Mutating a minibinder against a bacterial acylphosphatase

A glycine, with no side chain to cover its backbone, sits in a strand of this site on a bacterial acylphosphatase, with leucines and alanines nearby and charged residues around them. Nothing here is measured in a lab: every structure and every effect comes from computation.

Target: MASDPTRQRLHALVLGRVQRVCYRSFVLDEARQLGLSGSVRNLPDGRVEVIAEGPQPALRSLVARLRTGPRDALVAAVGEDWQEPTGTHTGFRIES

Starting binder, 63 residues: MSLEEMLEFLRENGFEFEEKPSGNVAVRMRTPSGRIMIPEFPPTEEAIRIFKRFVEAYLKAQQ

This is the structural model for those sequences.
């Protein structure tokens, strides 16, 4: 089958007070509820990296949730990079 | 700093940006790998301060 043009890969970088505020657990829960595959991890520079693959509407919903974050987070910016899906993730997980 | 001051800072440093209907500002930036990333920040003093610091580090890294 040819690739589905409505499926995409999102590489998001989240800047703010987003580590040590349960941000990764928040992303994990949201991504799984949306049926997305991929990963979330803390970066050494203090940002959070989210990689997600799935239908574009679900990915856009995830981005909206990333901008809010959990209660104790302060999200200062969300950077988005939209790419072709790689199909390399099964499920959604937190990575180190 | 105010949003107006932040937008002038972005213009002075050659960034392309778009003010969104939400009030957020989307800024076109290039990653070190050459890919395009478009961070979007809300027009609050806290977010502007944090994002400006990020942009300053970005500009310094390109020297």
């Amino acid at each position: 089958m040819a690739s589905d043009p409505t499926r995409q890969r999102l590489h998001a970088l989240v800047l703010g007070r987003v580590q040590r505020v349960c941000y990764r657990s928040f992303v994990l829960d949201e991504a799984r509820q949306l049926g997305l595959s991929g990963s979330v991890r803390n970066l050494p520079d203090g940002r959070v990296e989210v990689i997600a693959e799935g239908p574009q509407p679900a990915l856009r919903s995830l981005v909206a949730r990333l901008r809010t974050g959990p209660r104790d987070a302060l999200v200062a910016a969300v950077g988005e990079d939209w790419q072709e899906p790689t199909g390399t993730h099964t499920g959604f997980r937190i990575e180190s | 700093m105010s949003l107006e001051e932040m937008l002038e800072f972005l213009r002075e440093n050659g960034f392309e940006f778009e003010e969104k209907p939400s009030g957020n500002v989307a800024v076109r930036m290039r990653t070190p790998s050459g890919r395009i990333m478009i961070p979007e920040f809300p027009p609050t003093e806290e977010a502007i301060r944090i994002f400006k610091r990020f942009v300053e580090a970005y500009l310094k890294a390109q020297q």

At the start, the binder's third strand runs alongside the target's V78 to D81, while its second helix covers the target's L15, R47, L74, A76 and A77.

Mutant 1. All told, the S33→E/P39→F/A47→N variant is predicted to bind far more strongly than the start. In the binder's third strand, P39 only grazes the target, whereas F39 lies against L13, L15 and G79. An aromatic ring plausibly fills the space above the glycine, though no mutation is isolated. Loop position 33 stays clear of the target, and helix position 47 keeps touching A76. All three mutations carry forward.

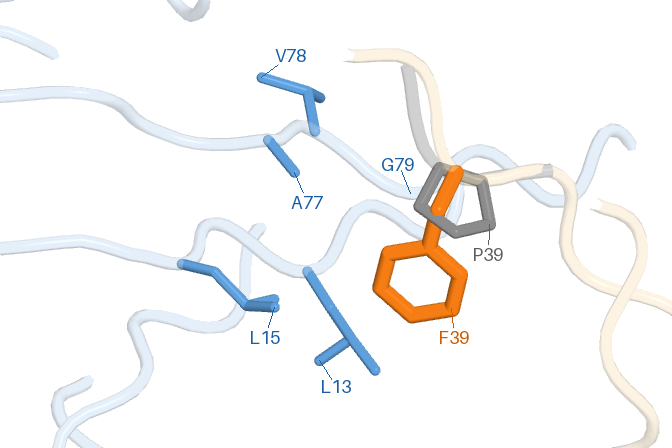
P39→F near target L13, L15 and A77 to G79, with the old side chain gray, the new one orange and target residues blue. Only one of the repeated predictions is pictured each time, with dashes for its possible hydrogen bonds; some don't hold up in repeat predictions, and the text doesn't count them.

Mutant 2. Following T31→S/K60→A, the binder is expected to hold less tightly than the best design so far. S31, in the second strand, brushes target L13, and helix position 60 has no lasting contact before or after. Binder R35 trades target Q83 for H11. These shifts do not clearly explain the loss.

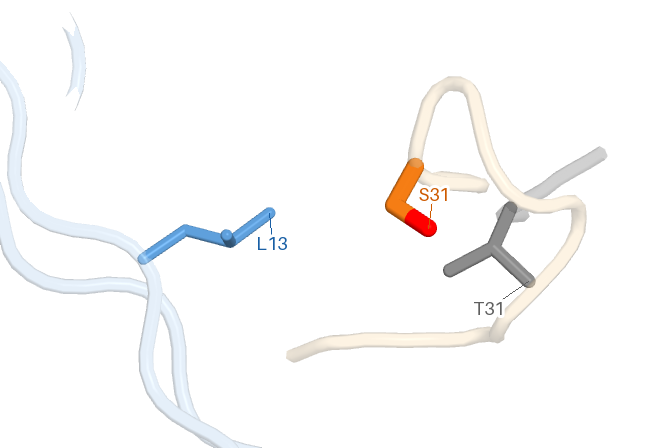
T31→S beside target L13.

Mutant 3. With F39→W/E40→S included, the binder is predicted to outbind the best design so far. The larger ring keeps target L13, L15 and G79 and adds A77 and V78, while binder I50 and F51 regain their starting contacts with L15 and A77. S40 retains the backbone hydrogen bond to target V78, giving up both a salt bridge to R67 and a like-charge approach to E80. Broader nonpolar coverage may outweigh the lost bridge. Both mutations are kept.

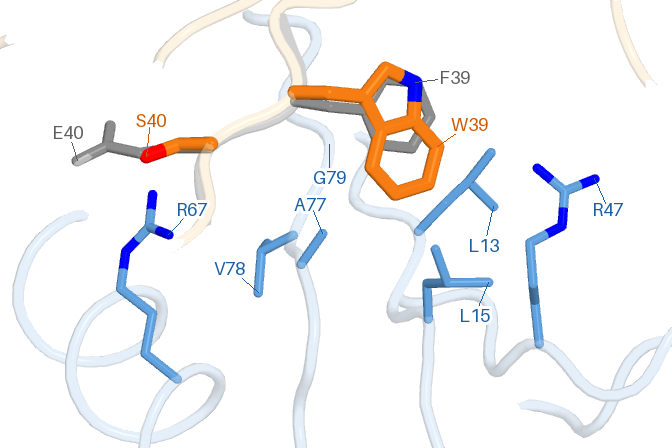
F39→W/E40→S with target L13, L15, R47, R67 and A77 to G79.

Mutant 4. What M37→F/N47→H/F54→L does to predicted binding is weaken it. On the strand, F37 keeps methionine's partners, target H11, L13, G79 and E80, and adds D81. On the helix, H47 gains a hydrogen bond to the target's V75 backbone, but L54 loses target R47. Phenylalanine may suit that arginine better, since a flat ring can stack against it.

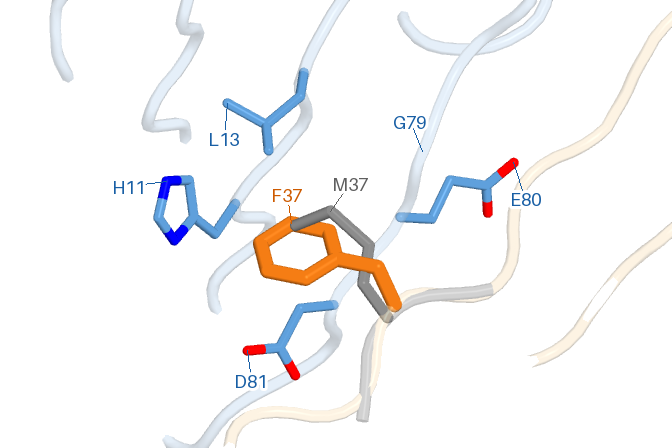
M37→F among target H11, L13 and G79 to D81.

Mutant 5. Overall, the M37→L/S40→T/E46→S variant binds more weakly in the model. Branched L37 loses target H11 and picks up D81, while T40 preserves the backbone bond to V78. On the helix, the short S46 no longer reaches target L74. Either loss of reach could contribute.

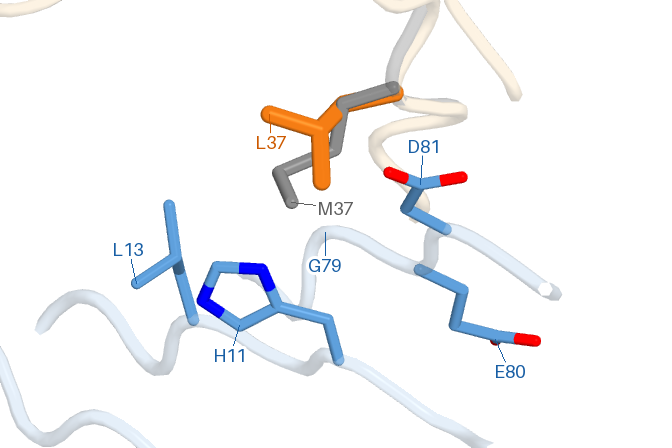
M37→L among target H11, L13 and G79 to D81.

Mutant 6. After W39→F/F54→L, the binder is expected to hold far less tightly. F39 gives up target A77 and V78, L54 again gives up target R47, and binder F51 comes off A77. Shrinking both aromatics probably leaves the nonpolar patch poorly covered.

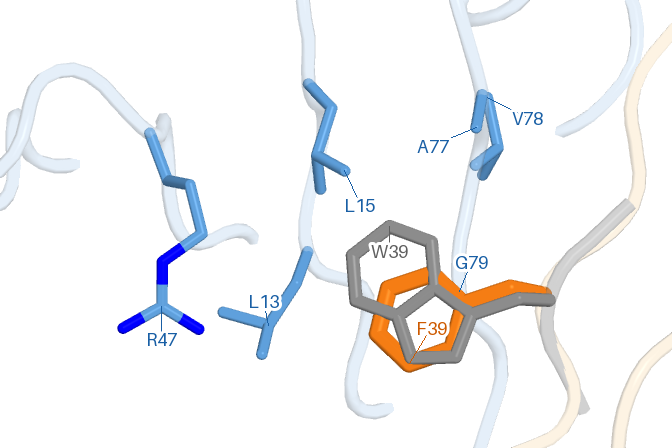
W39→F with target L13, L15, R47 and A77 to G79.

Mutant 7. As long as it carries I38→W/F51→L, the binder is predicted to fall far short of the best design so far. Strand position 38 keeps its backbone hydrogen bond to target E80. On the helix, L51 loses A77 and only skims L15, and binder W39 also slips off L15. The helix's phenylalanine may help seat the tryptophan, although a bulky W38 could equally disturb it.

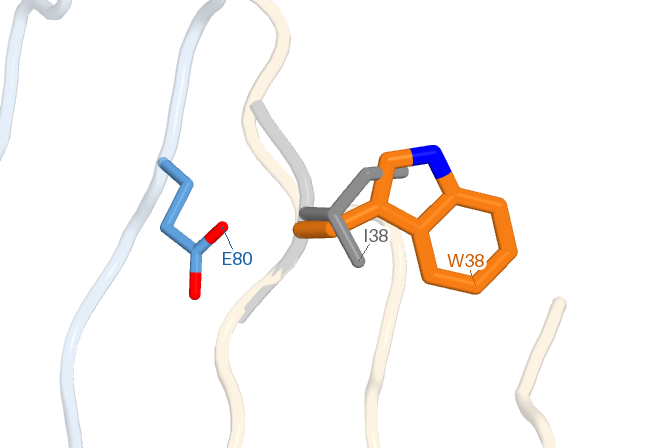
I38→W beside target E80.

Mutant 8. The computed effect of M37→E/I38→F/N47→Y is to weaken binding greatly. E37 abandons methionine's partners and touches only target D81, another acid; a carboxylate seems ill suited to covering L13 and G79. F38 keeps the backbone bond. Y47 adds target L74, but binder E46 loses that residue, and F54 loses target R47.

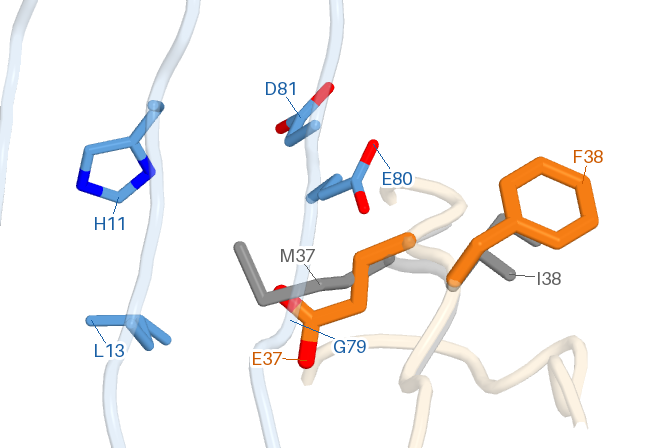
M37→E/I38→F with target H11, L13 and G79 to D81.

Mutant 9. On balance, the W39→H/S40→Y variant is predicted to bind about as well as the best design so far, which stays in place. H39 retains only target G79, while Y40 keeps the V78 backbone bond and leans against E80. The tyrosine may compensate for the smaller ring, but the contacts do not fully explain the tie.

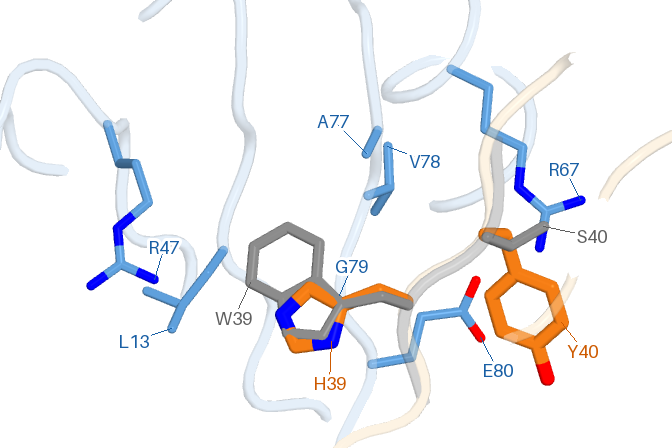
W39→H/S40→Y with target L13, R47, R67 and A77 to E80.

Mutant 10. Following R35→E/W39→F, the modelled grip is far looser. Strand position 35 swaps its salt bridge with target D81 for a like-charge encounter, though it now hydrogen bonds to H11. F39 again loses A77 and V78, and binder I50 and F51 leave L15 and A77. A new salt bridge from binder E33 to target R47 apparently cannot compensate.

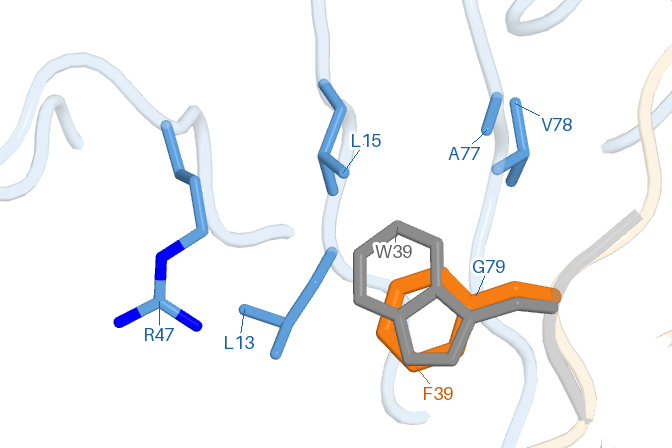
W39→F near target L13, L15, R47 and A77 to G79.

Mutant 11. With I36→L/S40→D/F51→N, the binder is expected to underperform the best design so far by a wide margin. Strand position 36 stays marginal. D40 forms a salt bridge with target R67 but sits near the like-charged E80. N51 exchanges the ring's contact with A77 for a hydrogen bond to the A76 backbone, probably a poor trade on a nonpolar surface.

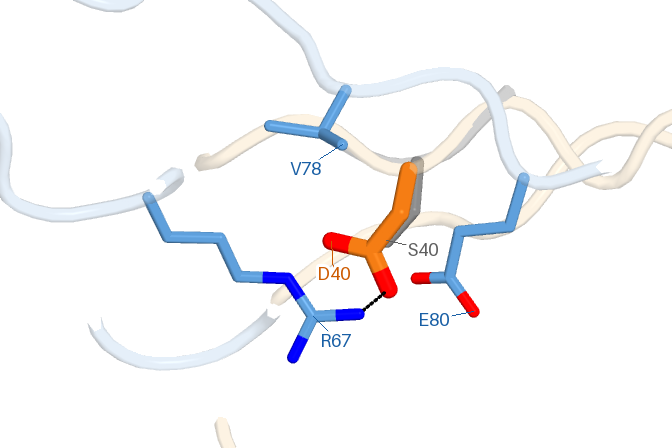
S40→D with target R67, V78 and E80.

Mutant 12. What I36→P/W39→A does to computed binding is lower it. A39 merely brushes target V78 and G79, losing tryptophan's hold on the leucines. P36 has little target contact, but proline may strain the strand. The drop is milder than in mutants 6 and 10, so size at position 39 cannot be the whole story.

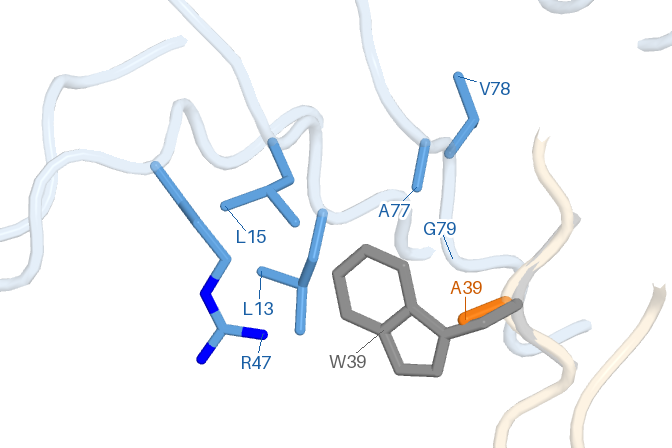
W39→A with target L13, L15, R47 and A77 to G79.

Mutant 13. All told, the I36→R/M37→L/N47→Q variant is predicted to bind more weakly. R36, like isoleucine, only skirts target E80 and D81, forming no salt bridge. L37 loses H11, L13 and G79, which may be the main cost. Q47 adds target L74, while binder F54 loses target R47.

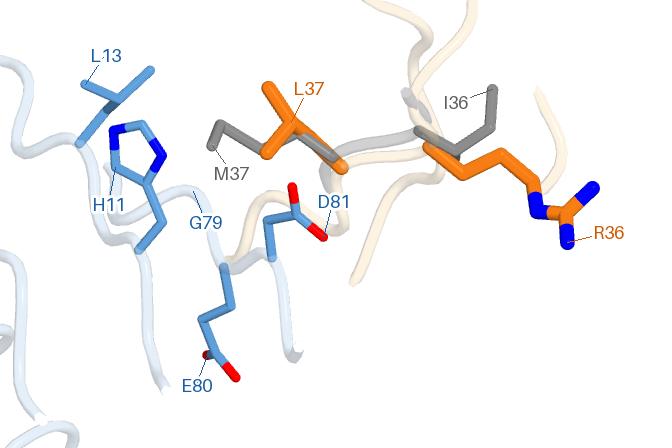
M37→L/I36→R with target H11, L13 and G79 to D81.

Mutant 14. After N24→S/I38→T/S40→P, the binder is expected to hold less tightly. Position 24, in the second strand, loses a faint contact with target R67, and T38 keeps the backbone bond to E80. P40 loses the backbone bond to V78. Proline has no amide hydrogen to donate, so it likely interrupts the strand pairing.

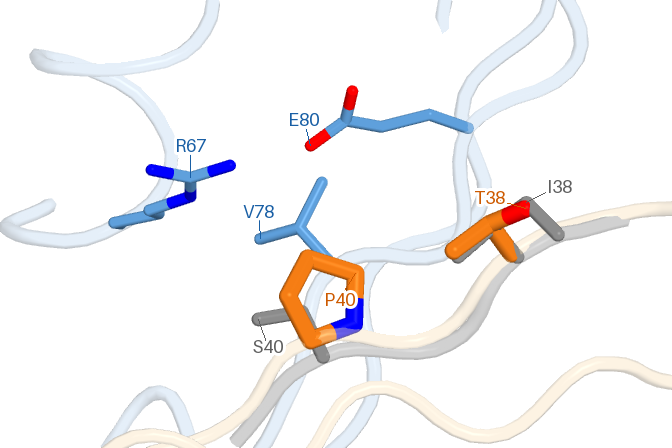
S40→P/I38→T with target R67, V78 and E80.

Mutant 15. As long as R35→E/I38→M/P42→M is included, the binder is predicted to trail the best design so far. M38 keeps its backbone bond, and loop position 42 still only grazes target A76. E35 hydrogen bonds to target H11 and Q83 but brings a negative charge to D81. With W39 intact, this points toward the lost salt bridge.

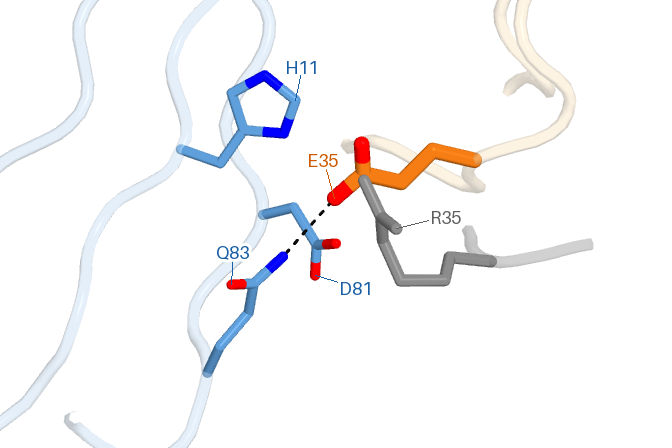
R35→E with target H11, D81 and Q83.

Mutant 16. The modelled effect of R35→E/W39→F/S40→E is to weaken binding. E35 again sits by target D81, and F39 loses L13, A77 and V78. E40 restores the R67 salt bridge, along with its closeness to E80. The loss is smaller than in mutant 10, which differs only at position 40, so glutamate seems helpful in this background.

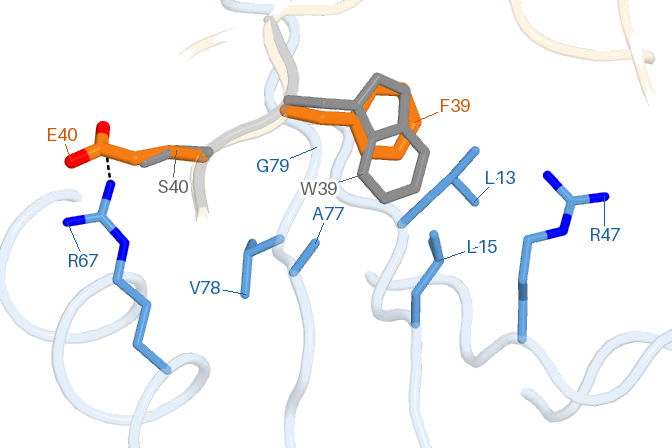
W39→F/S40→E with target L13, L15, R47, R67 and A77 to G79.

The best design overall is mutant 3, which carries S33→E/P39→W/E40→S/A47→N relative to the start. It has a confidently modelled interface and is predicted to bind far more strongly than the starting binder.

Final binder: MSLEEMLEFLRENGFEFEEKPSGNVAVRMRTPEGRIMIWSFPPTEENIRIFKRFVEAYLKAQQ

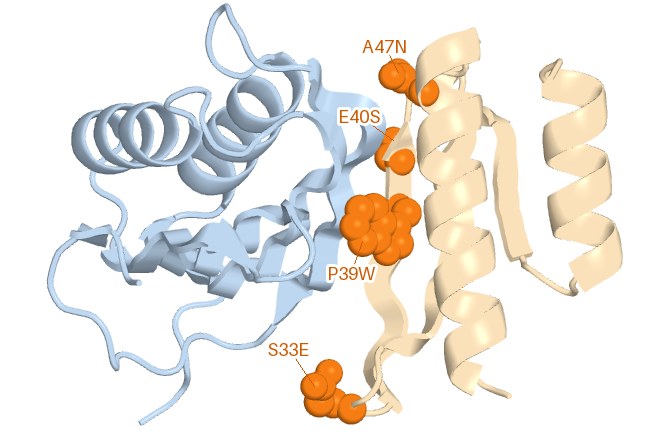
The final complex, with the target pale blue, the binder pale orange and side chains that differ from the start as orange spheres.

The predictions favor a binder strand that pairs with the target's backbone, position 38 to E80 and position 40 to V78. They favor tryptophan at binder position 39, spanning target L13, L15 and A77 to G79, although histidine paired with Y40 does about as well. Beside it, they prefer a flexible methionine at 37 and an arginine at 35 facing target D81. On the binder's helix, the favored set is F51 against target A77, F54 against L15 and R47, I50 against L15 and A76, and a side chain at 46 long enough to reach L74.

The predictions argue against proline in the pairing strand, acids at 35 or 37, and smaller replacements for the helix's phenylalanines. A salt bridge to target R67 appears optional. Because the mutations come in groups, each of these preferences remains an inference.